Client: How does a binder cover exposed hydrophobic side chains while also satisfying the acidic residues and backbone groups around them? That is the problem at this site on RlmB, the 23S rRNA (guanosine(2251)-2'-O)-methyltransferase from Eubacteriales.

The target sequence is: MTTPSTKRTSQDQAEHTHKHDENTPLSQIEGRHPVAEALRAGRHINRVFVLESARTSRRKSPLAELAQQCRDQGAIVVYVGRATLDKMALSEGHQGIIAEMAAHGYRELDDVLHDAATRGETPFLLLIDHVQDPQNLGSILRIADGAGVTAVIIPKRRAVPLNAAVAKASAGAIEYVPVVRVTNLSQTILSLKDEGFWIFGTDASAETRYDEIDFAGKIALVIGSEGEGITRNIRNKCDVLLSIPLHGRINSLNAAVACGIVAFEAARKRRQIT

The starting 74-residue minibinder is: RVSRDRLDRLEARIEDRLDRNPGKSPDEIDARLREIFRIYLGNFGLDFDIDAGFGRLSADSYRDVMAELRRRFL

Structure prediction before any mutation:
Amino acid sequence: MTTPSTKRTSQDQAEHTHKHDENTPLSQIEGRHPVAEALRAGRHINRVFVLESARTSRRKSPLAELAQQCRDQGAIVVYVGRATLDKMALSEGHQGIIAEMAAHGYRELDDVLHDAATRGETPFLLLIDHVQDPQNLGSILRIADGAGVTAVIIPKRRAVPLNAAVAKASAGAIEYVPVVRVTNLSQTILSLKDEGFWIFGTDASAETRYDEIDFAGKIALVIGSEGEGITRNIRNKCDVLLSIPLHGRINSLNAAVACGIVAFEAARKRRQIT
Amino acid sequence: RVSRDRLDRLEARIEDRLDRNPGKSPDEIDARLREIFRIYLGNFGLDFDIDAGFGRLSADSYRDVMAELRRRFL
């Protein structure tokens, strides 16, 4: 039973060195037609790299129009030189565009909230501020699934997107937990407040402990990075700051661990309200 | 007892609501302000009756409620 893996690895280097896992959708798509077809099929793009010359004549060219379609879906558009595209390409026919595909589709916030209302559920959201490690986001998706979170909201920038590493780390939770990508987390918080949400952030110095709050109604929990926590701009928009008391020598918790502690306490309190 | 930061954030939430979307009438403004106070008081388990001792709440008079919350709980 030793020949398939070792022998095929050598054979792959000689004949099929660039083969993807055949059961995994391609994460990179190249060329104008393939990218257009991916959009038409409803596939989501995390980031698209477009030849910089399309920007200078952009309003009327087919390439500029395709770049705009990617942007309208929510993808980040990056303009680069031909040499960069040539280095990225897996084929010779990129035609000025290469797309990094999402491992799973994103949802729209309004649709997720509407679906929850249709089911008679009071929304419970996680908002992710500056989590760039795919292991942490994958763990957060598992926590969200287990705690009954309505959706996880990530910003497009300064955050890891739904890529293959996140999908793997999520242990399948990515298939069940709606993920919303937003341009501006601060503006999203303000919009949620207008809809009656209460925003809770974590802060090691907060006087209110996470276990002192009932978490009733529409809530959002903001999860920040391990070292920096949530940013000051986001922190200032939180209605309540919560601490997790630490009694040992280490003065911080992993971001996903902190998320799990607070999310499951919120879930526990919310079960007591029915 | 309630921390000063928690009450300051409640006041900031009210101020933000009034700045961005105060309501179209005195009755709507009152209803929105009372909703914020009721959610806060109920969710955080404070023994305080927002419906006793305060008339119609306005963009100015909510501060009387904040002052009483600070007096009682700070």

Consultant: Two binder helices face the site, the first offering arginines and the second mostly hydrophobic residues. Every verdict on binding comes from a prediction, as does every structure; nothing is measured. Each variant is compared with the best design so far, the template.

Client: Binder Ile39, in helix 2, rests against target Trp198. What does p.Ile39Lys do?

Consultant: Predicted binding is greatly reduced, and no reliable pose emerges. Lysine may cover the indole ring less well than isoleucine.

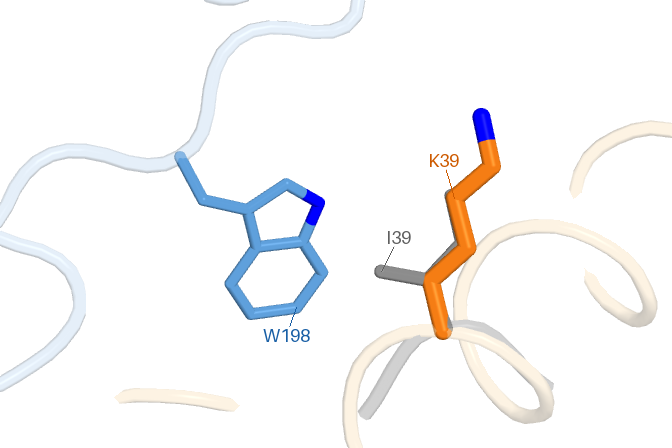
The swap p.Ile39Lys is overlaid on the template's pose beside target Trp198, with the old side chain gray, the new one orange and the target blue. These views use one predicted model apiece and draw its polar contacts as dashes; a bond that most other predictions lack is treated as absent in the text.

Client: Binder Arg9, in helix 1, hydrogen-bonds to the target backbone at Arg235 and Cys238 and touches Leu241. What about p.Arg9Lys?

Consultant: Predicted affinity falls, and the binder's placement is uncertain. Lysine keeps the charge, but probably cannot bridge backbone groups as arginine's broad guanidinium does.

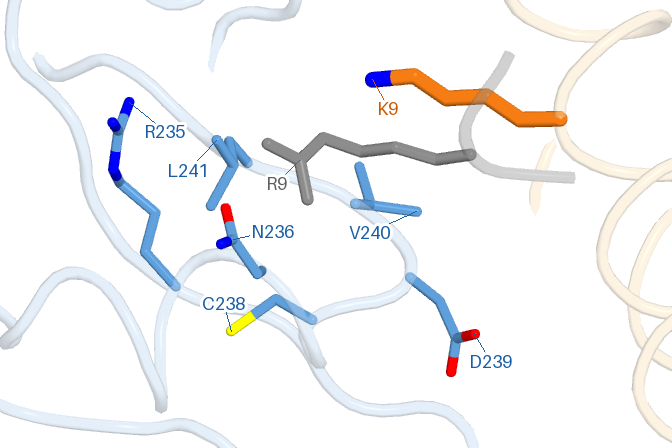
The swap p.Arg9Lys appears with target Arg235, Cys238 and Leu241.

Client: Binder Asn43, in helix 2, hydrogen-bonds to the backbone of target Phe215. How does p.Asn43Ile fare?

Consultant: The modelled interface deteriorates sharply on this template. Isoleucine's side chain cannot make that bond, but without a dependable pose the cause stays open.

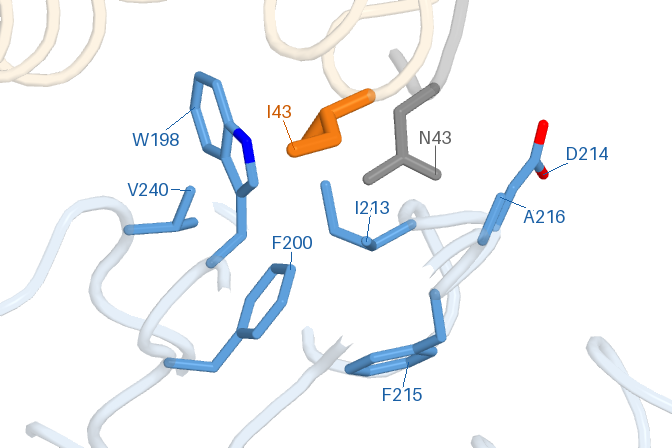
Overlaid on the template's pose, p.Asn43Ile is shown near target Trp198, Phe200, Ile213 and Phe215.

Client: Binder Tyr40, in helix 2, lies against target Trp198. And p.Tyr40Phe?

Consultant: Predicted binding is improved, so Phe40 enters the template. Its ring only grazes Trp198, so contacts do not explain the gain. Shedding the hydroxyl may make the ring easier to bury.

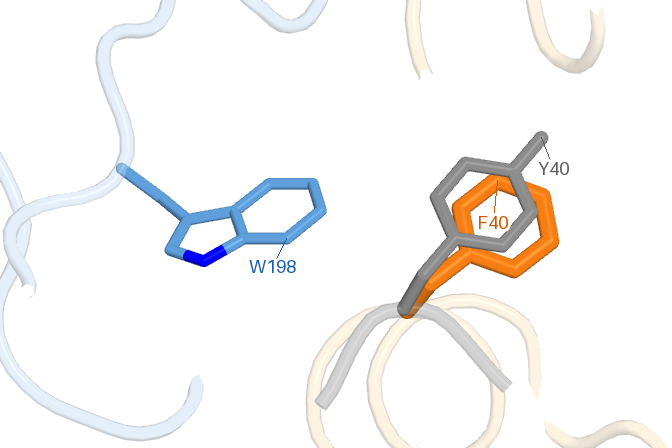
The swap p.Tyr40Phe is drawn beside target Trp198.

Client: Binder Arg13, in helix 1, forms a salt bridge with target Asp239, touches Trp198 and hydrogen-bonds to the backbone of Lys193 and Phe197. What follows from p.Arg13Asp?

Consultant: Predicted affinity falls steeply, leaving no trustworthy pose. Aspartate is probably too short for those contacts, and would bring negative charge toward Asp239.

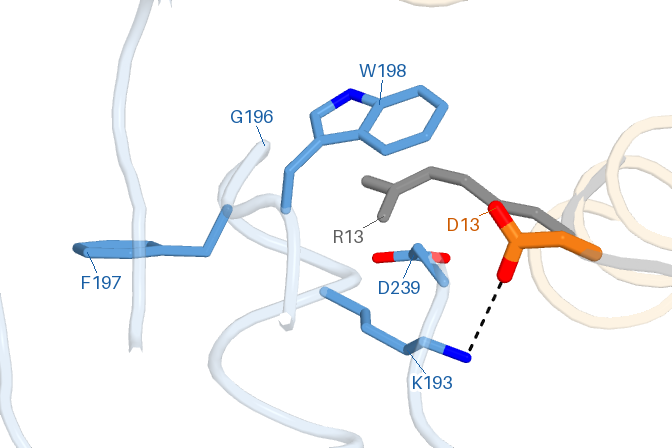
Target Lys193, Phe197, Trp198 and Asp239 are shown around p.Arg13Asp.

Client: Further along helix 1, binder Arg20 pairs with target Asp194 and touches Leu190. What about p.Arg20Val?

Consultant: The predicted effect is negative. The new contacts are uncertain, but valine cannot form the salt bridge, which is the likely cost.

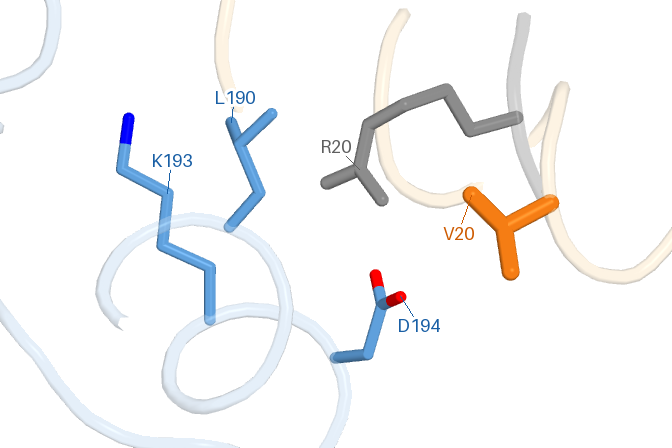
The swap p.Arg20Val appears with target Leu190 and Asp194.

Client: Binder Phe44, in helix 2, sits against target Ile213 and Val240. How does p.Phe44His compare?

Consultant: It is predicted to diminish binding greatly, with no clear placement. A smaller, more polar ring probably suits these aliphatic neighbours poorly.

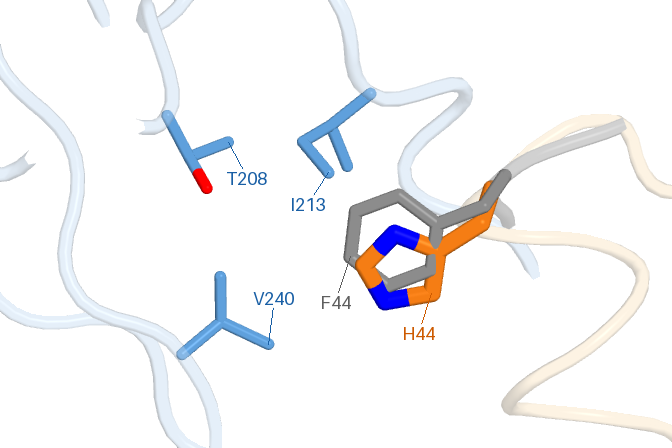
The swap p.Phe44His is drawn near target Thr208, Ile213 and Val240.

Client: Binder Asp16, in helix 1, just brushes target Leu190. What happens with p.Asp16Arg?

Consultant: Predicted binding is reduced. Arg16 leans on Leu190 and forms a salt bridge with target Asp194, so its contacts do not account for the loss. It might compete with binder Arg20 for that carboxylate.

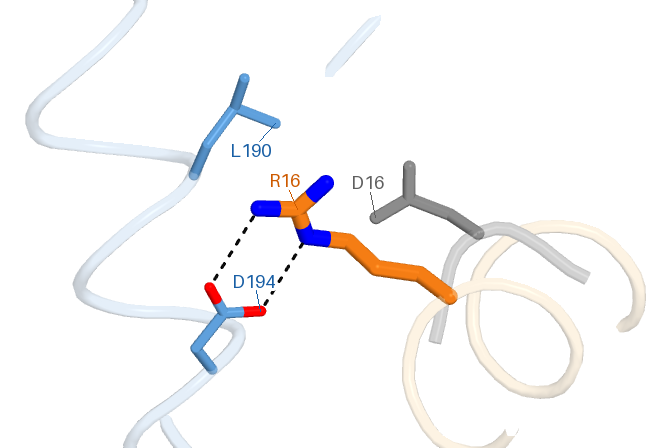
Target Leu190 and Asp194 are shown beside p.Asp16Arg.

Client: Binder Ile36, in helix 2, contacts target Trp198. And p.Ile36Phe?

Consultant: The modelled interface deteriorates severely. No pose is convincing, though the rigid ring may be too bulky for the space beside the tryptophan.

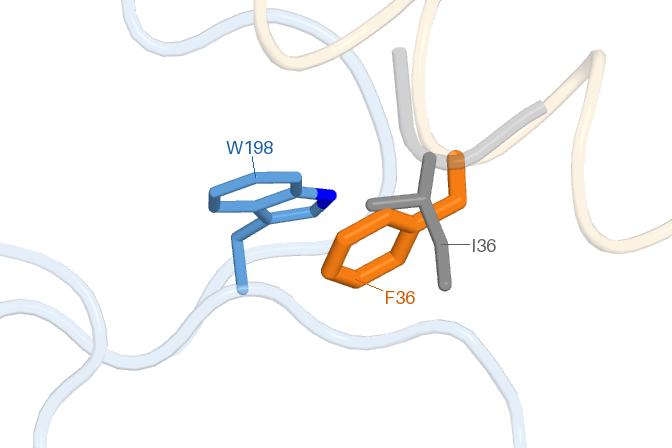
The swap p.Ile36Phe appears next to target Trp198.

Client: Binder Asn43 still bonds to the backbone of target Phe215. What does p.Asn43Ile do on the current template?

Consultant: Predicted affinity rises sharply, and the swap is carried forward. Ile43 nestles against target Trp198, Phe200 and Ile213, while its backbone hydrogen-bonds to that of Asp214. Burying this patch probably outweighs the lost side-chain bond. Only Phe40 distinguishes this variant from the earlier one with Ile43, so the effect depends on that neighbour, one helical turn away.

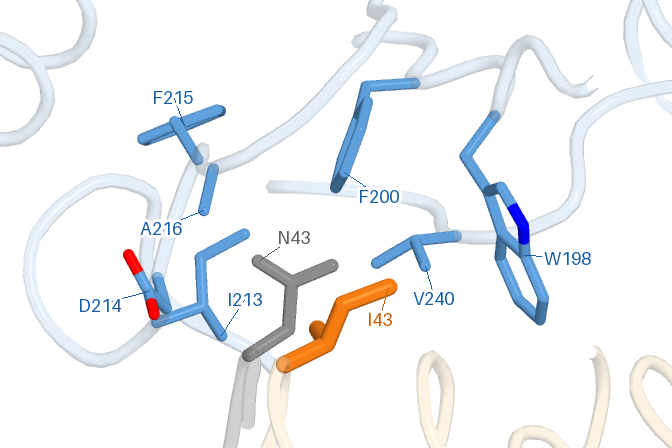
The swap p.Asn43Ile is shown among target Trp198, Phe200, Ile213, Asp214 and Phe215.

Client: Binder Arg9 keeps its bonds to the target backbone at Arg235 and Cys238, touches Asp239 and Leu241, and lies near Arg235's positive charge. How does p.Arg9Lys fare now?

Consultant: The predicted effect is strongly negative, with no reliable pose. Again, charge alone seems unable to replace arginine's hydrogen-bonding geometry.

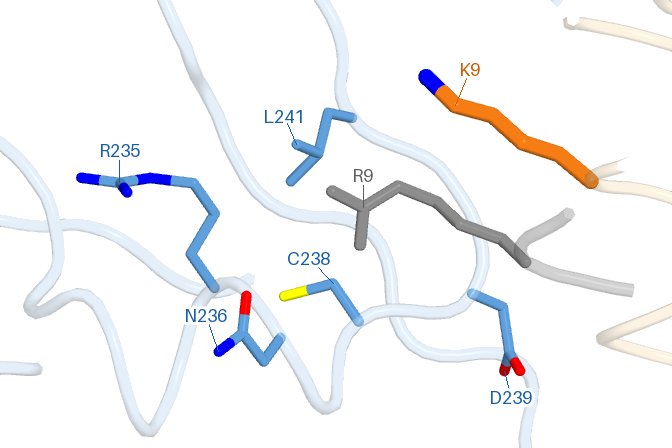
Target Arg235, Cys238, Asp239 and Leu241 are drawn around p.Arg9Lys.

Client: And p.Arg9Glu, starting from those same contacts?

Consultant: Predicted binding is greatly reduced, and the placement is unresolved. Glutamate might attract target Arg235, but it cannot donate hydrogen bonds to backbone carbonyls and may repel Asp239.

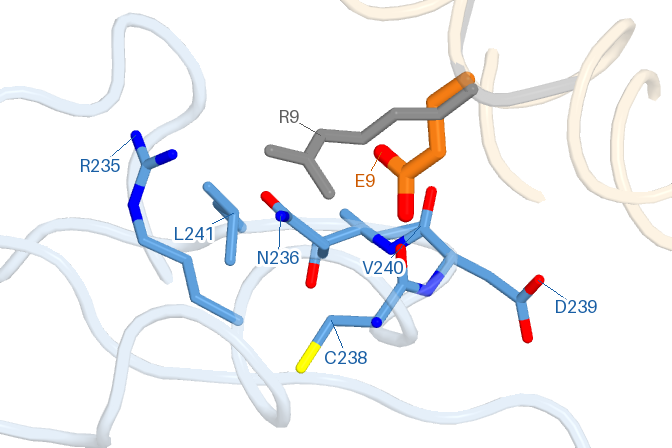
Overlaid on the template's pose, p.Arg9Glu appears with target Arg235, Cys238 and Asp239.

Client: Back at binder Ile36, against target Trp198, what about p.Ile36Met?

Consultant: Predicted affinity falls a long way, without a dependable pose. Methionine is hydrophobic too, which suggests that a compact, branched shape matters here.

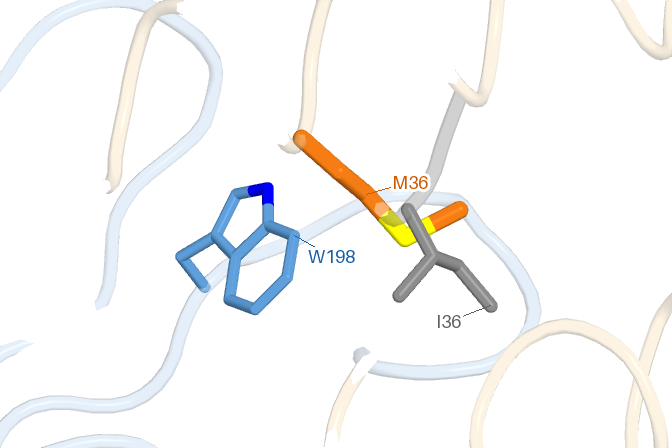
The swap p.Ile36Met is shown beside target Trp198.

Client: Binder Arg20 retains its salt bridge to target Asp194. What does p.Arg20Leu give?

Consultant: It is predicted to diminish binding severely, and its contacts cannot be assigned. As with valine, losing the charge pair is the plausible cause.

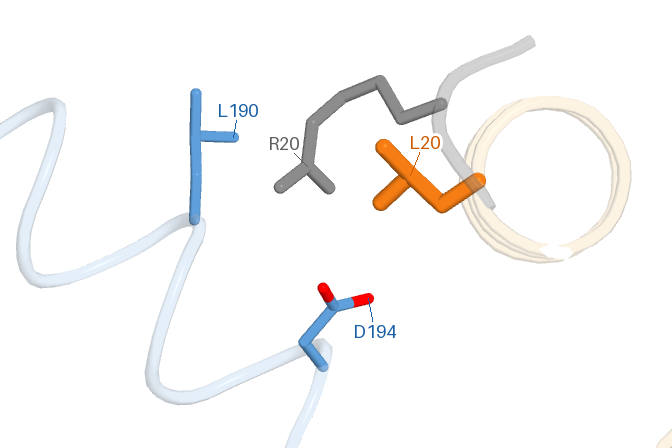
Target Leu190 and Asp194 appear alongside p.Arg20Leu.

Client: Binder Arg6, in helix 1, touches and hydrogen-bonds to target Thr208 and forms a salt bridge with Glu212. How about p.Arg6Ala?

Consultant: The modelled interface improves, and Ala6 joins the template. It makes no lasting target contact, while binder Ser3, in a loop, now meets target Glu207. The reason is unclear; perhaps arginine's bonds do not repay the cost of ordering and desolvating it.

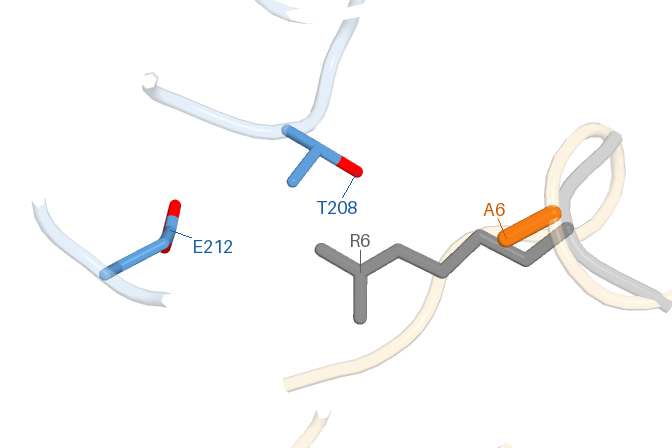
The swap p.Arg6Ala is drawn with target Thr208 and Glu212.

Client: Binder Ile39 still rests on target Trp198. What happens with p.Ile39Arg?

Consultant: Predicted binding is essentially unchanged, so Ile39 stays. Arg39 keeps the Trp198 contact and hydrogen-bonds to the target backbone at Gly196, Ala216 and Lys218, while binder Arg20 gains contact with target Leu190. Those bonds may just offset the cost of burying a charge, as lysine perhaps cannot, though the two templates differ.

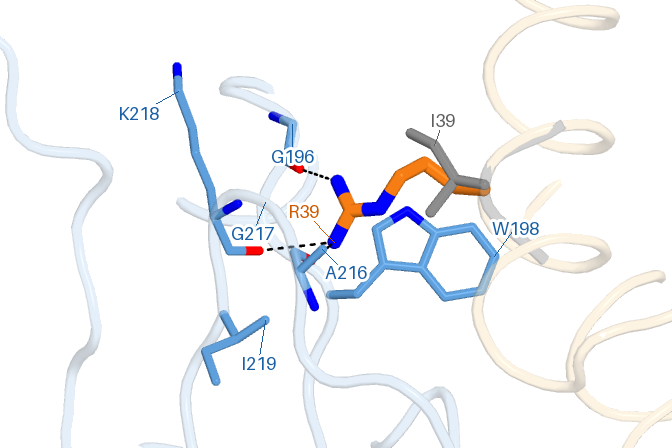
Target Gly196, Trp198, Ala216 and Lys218 are shown around p.Ile39Arg.

Client: And p.Ile36Leu, where the binder's isoleucine touches target Trp198?

Consultant: Predicted affinity stays about level, and the template keeps Ile36. Leucine also lies against Trp198, consistent with a preference for a branched side chain of this size.

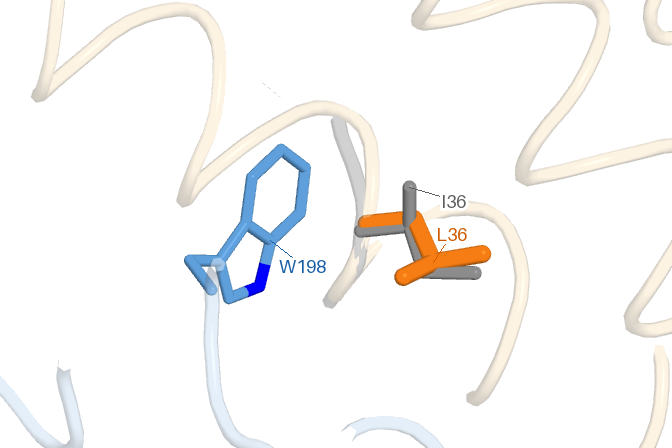
The swap p.Ile36Leu appears beside target Trp198.

Client: Which design comes out best overall?

Consultant: The one combining p.Arg6Ala, p.Tyr40Phe and p.Asn43Ile. Its predicted binding is greatly improved over the start, and its interface is modelled with confidence.

Its sequence is: RVSRDALDRLEARIEDRLDRNPGKSPDEIDARLREIFRIFLGIFGLDFDIDAGFGRLSADSYRDVMAELRRRFL

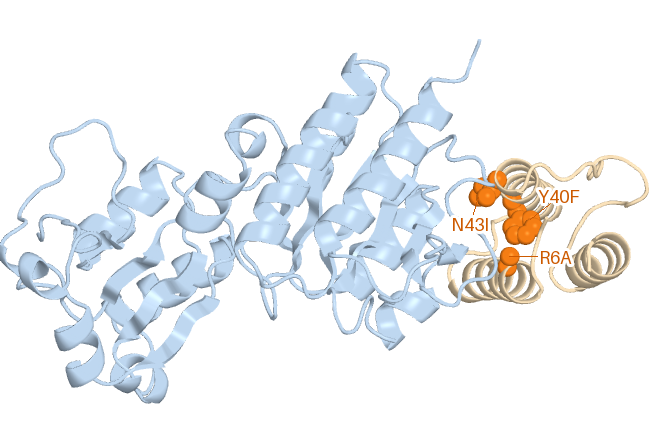
The whole complex shows the target in pale blue and the binder in pale orange, with side chains that differ from the start as orange spheres.

Client: What does this target want from a binder?

Consultant: The predictions favor a closely fitted hydrophobic face on helix 2. Binder Ile36, Ile39, Phe40 and Ile43 gather around target Trp198, with Ile43 also reaching target Phe200 and Ile213, and binder Phe44 covering target Ile213 and Val240. Isoleucine at 43 is favored alongside phenylalanine at 40, but disfavored alongside tyrosine. Position 36 accepts isoleucine or leucine, and 39 isoleucine or arginine.

On helix 1, they favor arginines at 9 and 13 to bond to the target backbone, with Arg13 also pairing with target Asp239, and arginine at 20 to pair with target Asp194. They disfavor lysine or glutamate at 9, aspartate at 13, valine or leucine at 20, phenylalanine or methionine at 36, lysine at 39 and histidine at 44. Nor do they reward every salt bridge: alanine at 6 and aspartate at 16 both fare better than an arginine that forms one.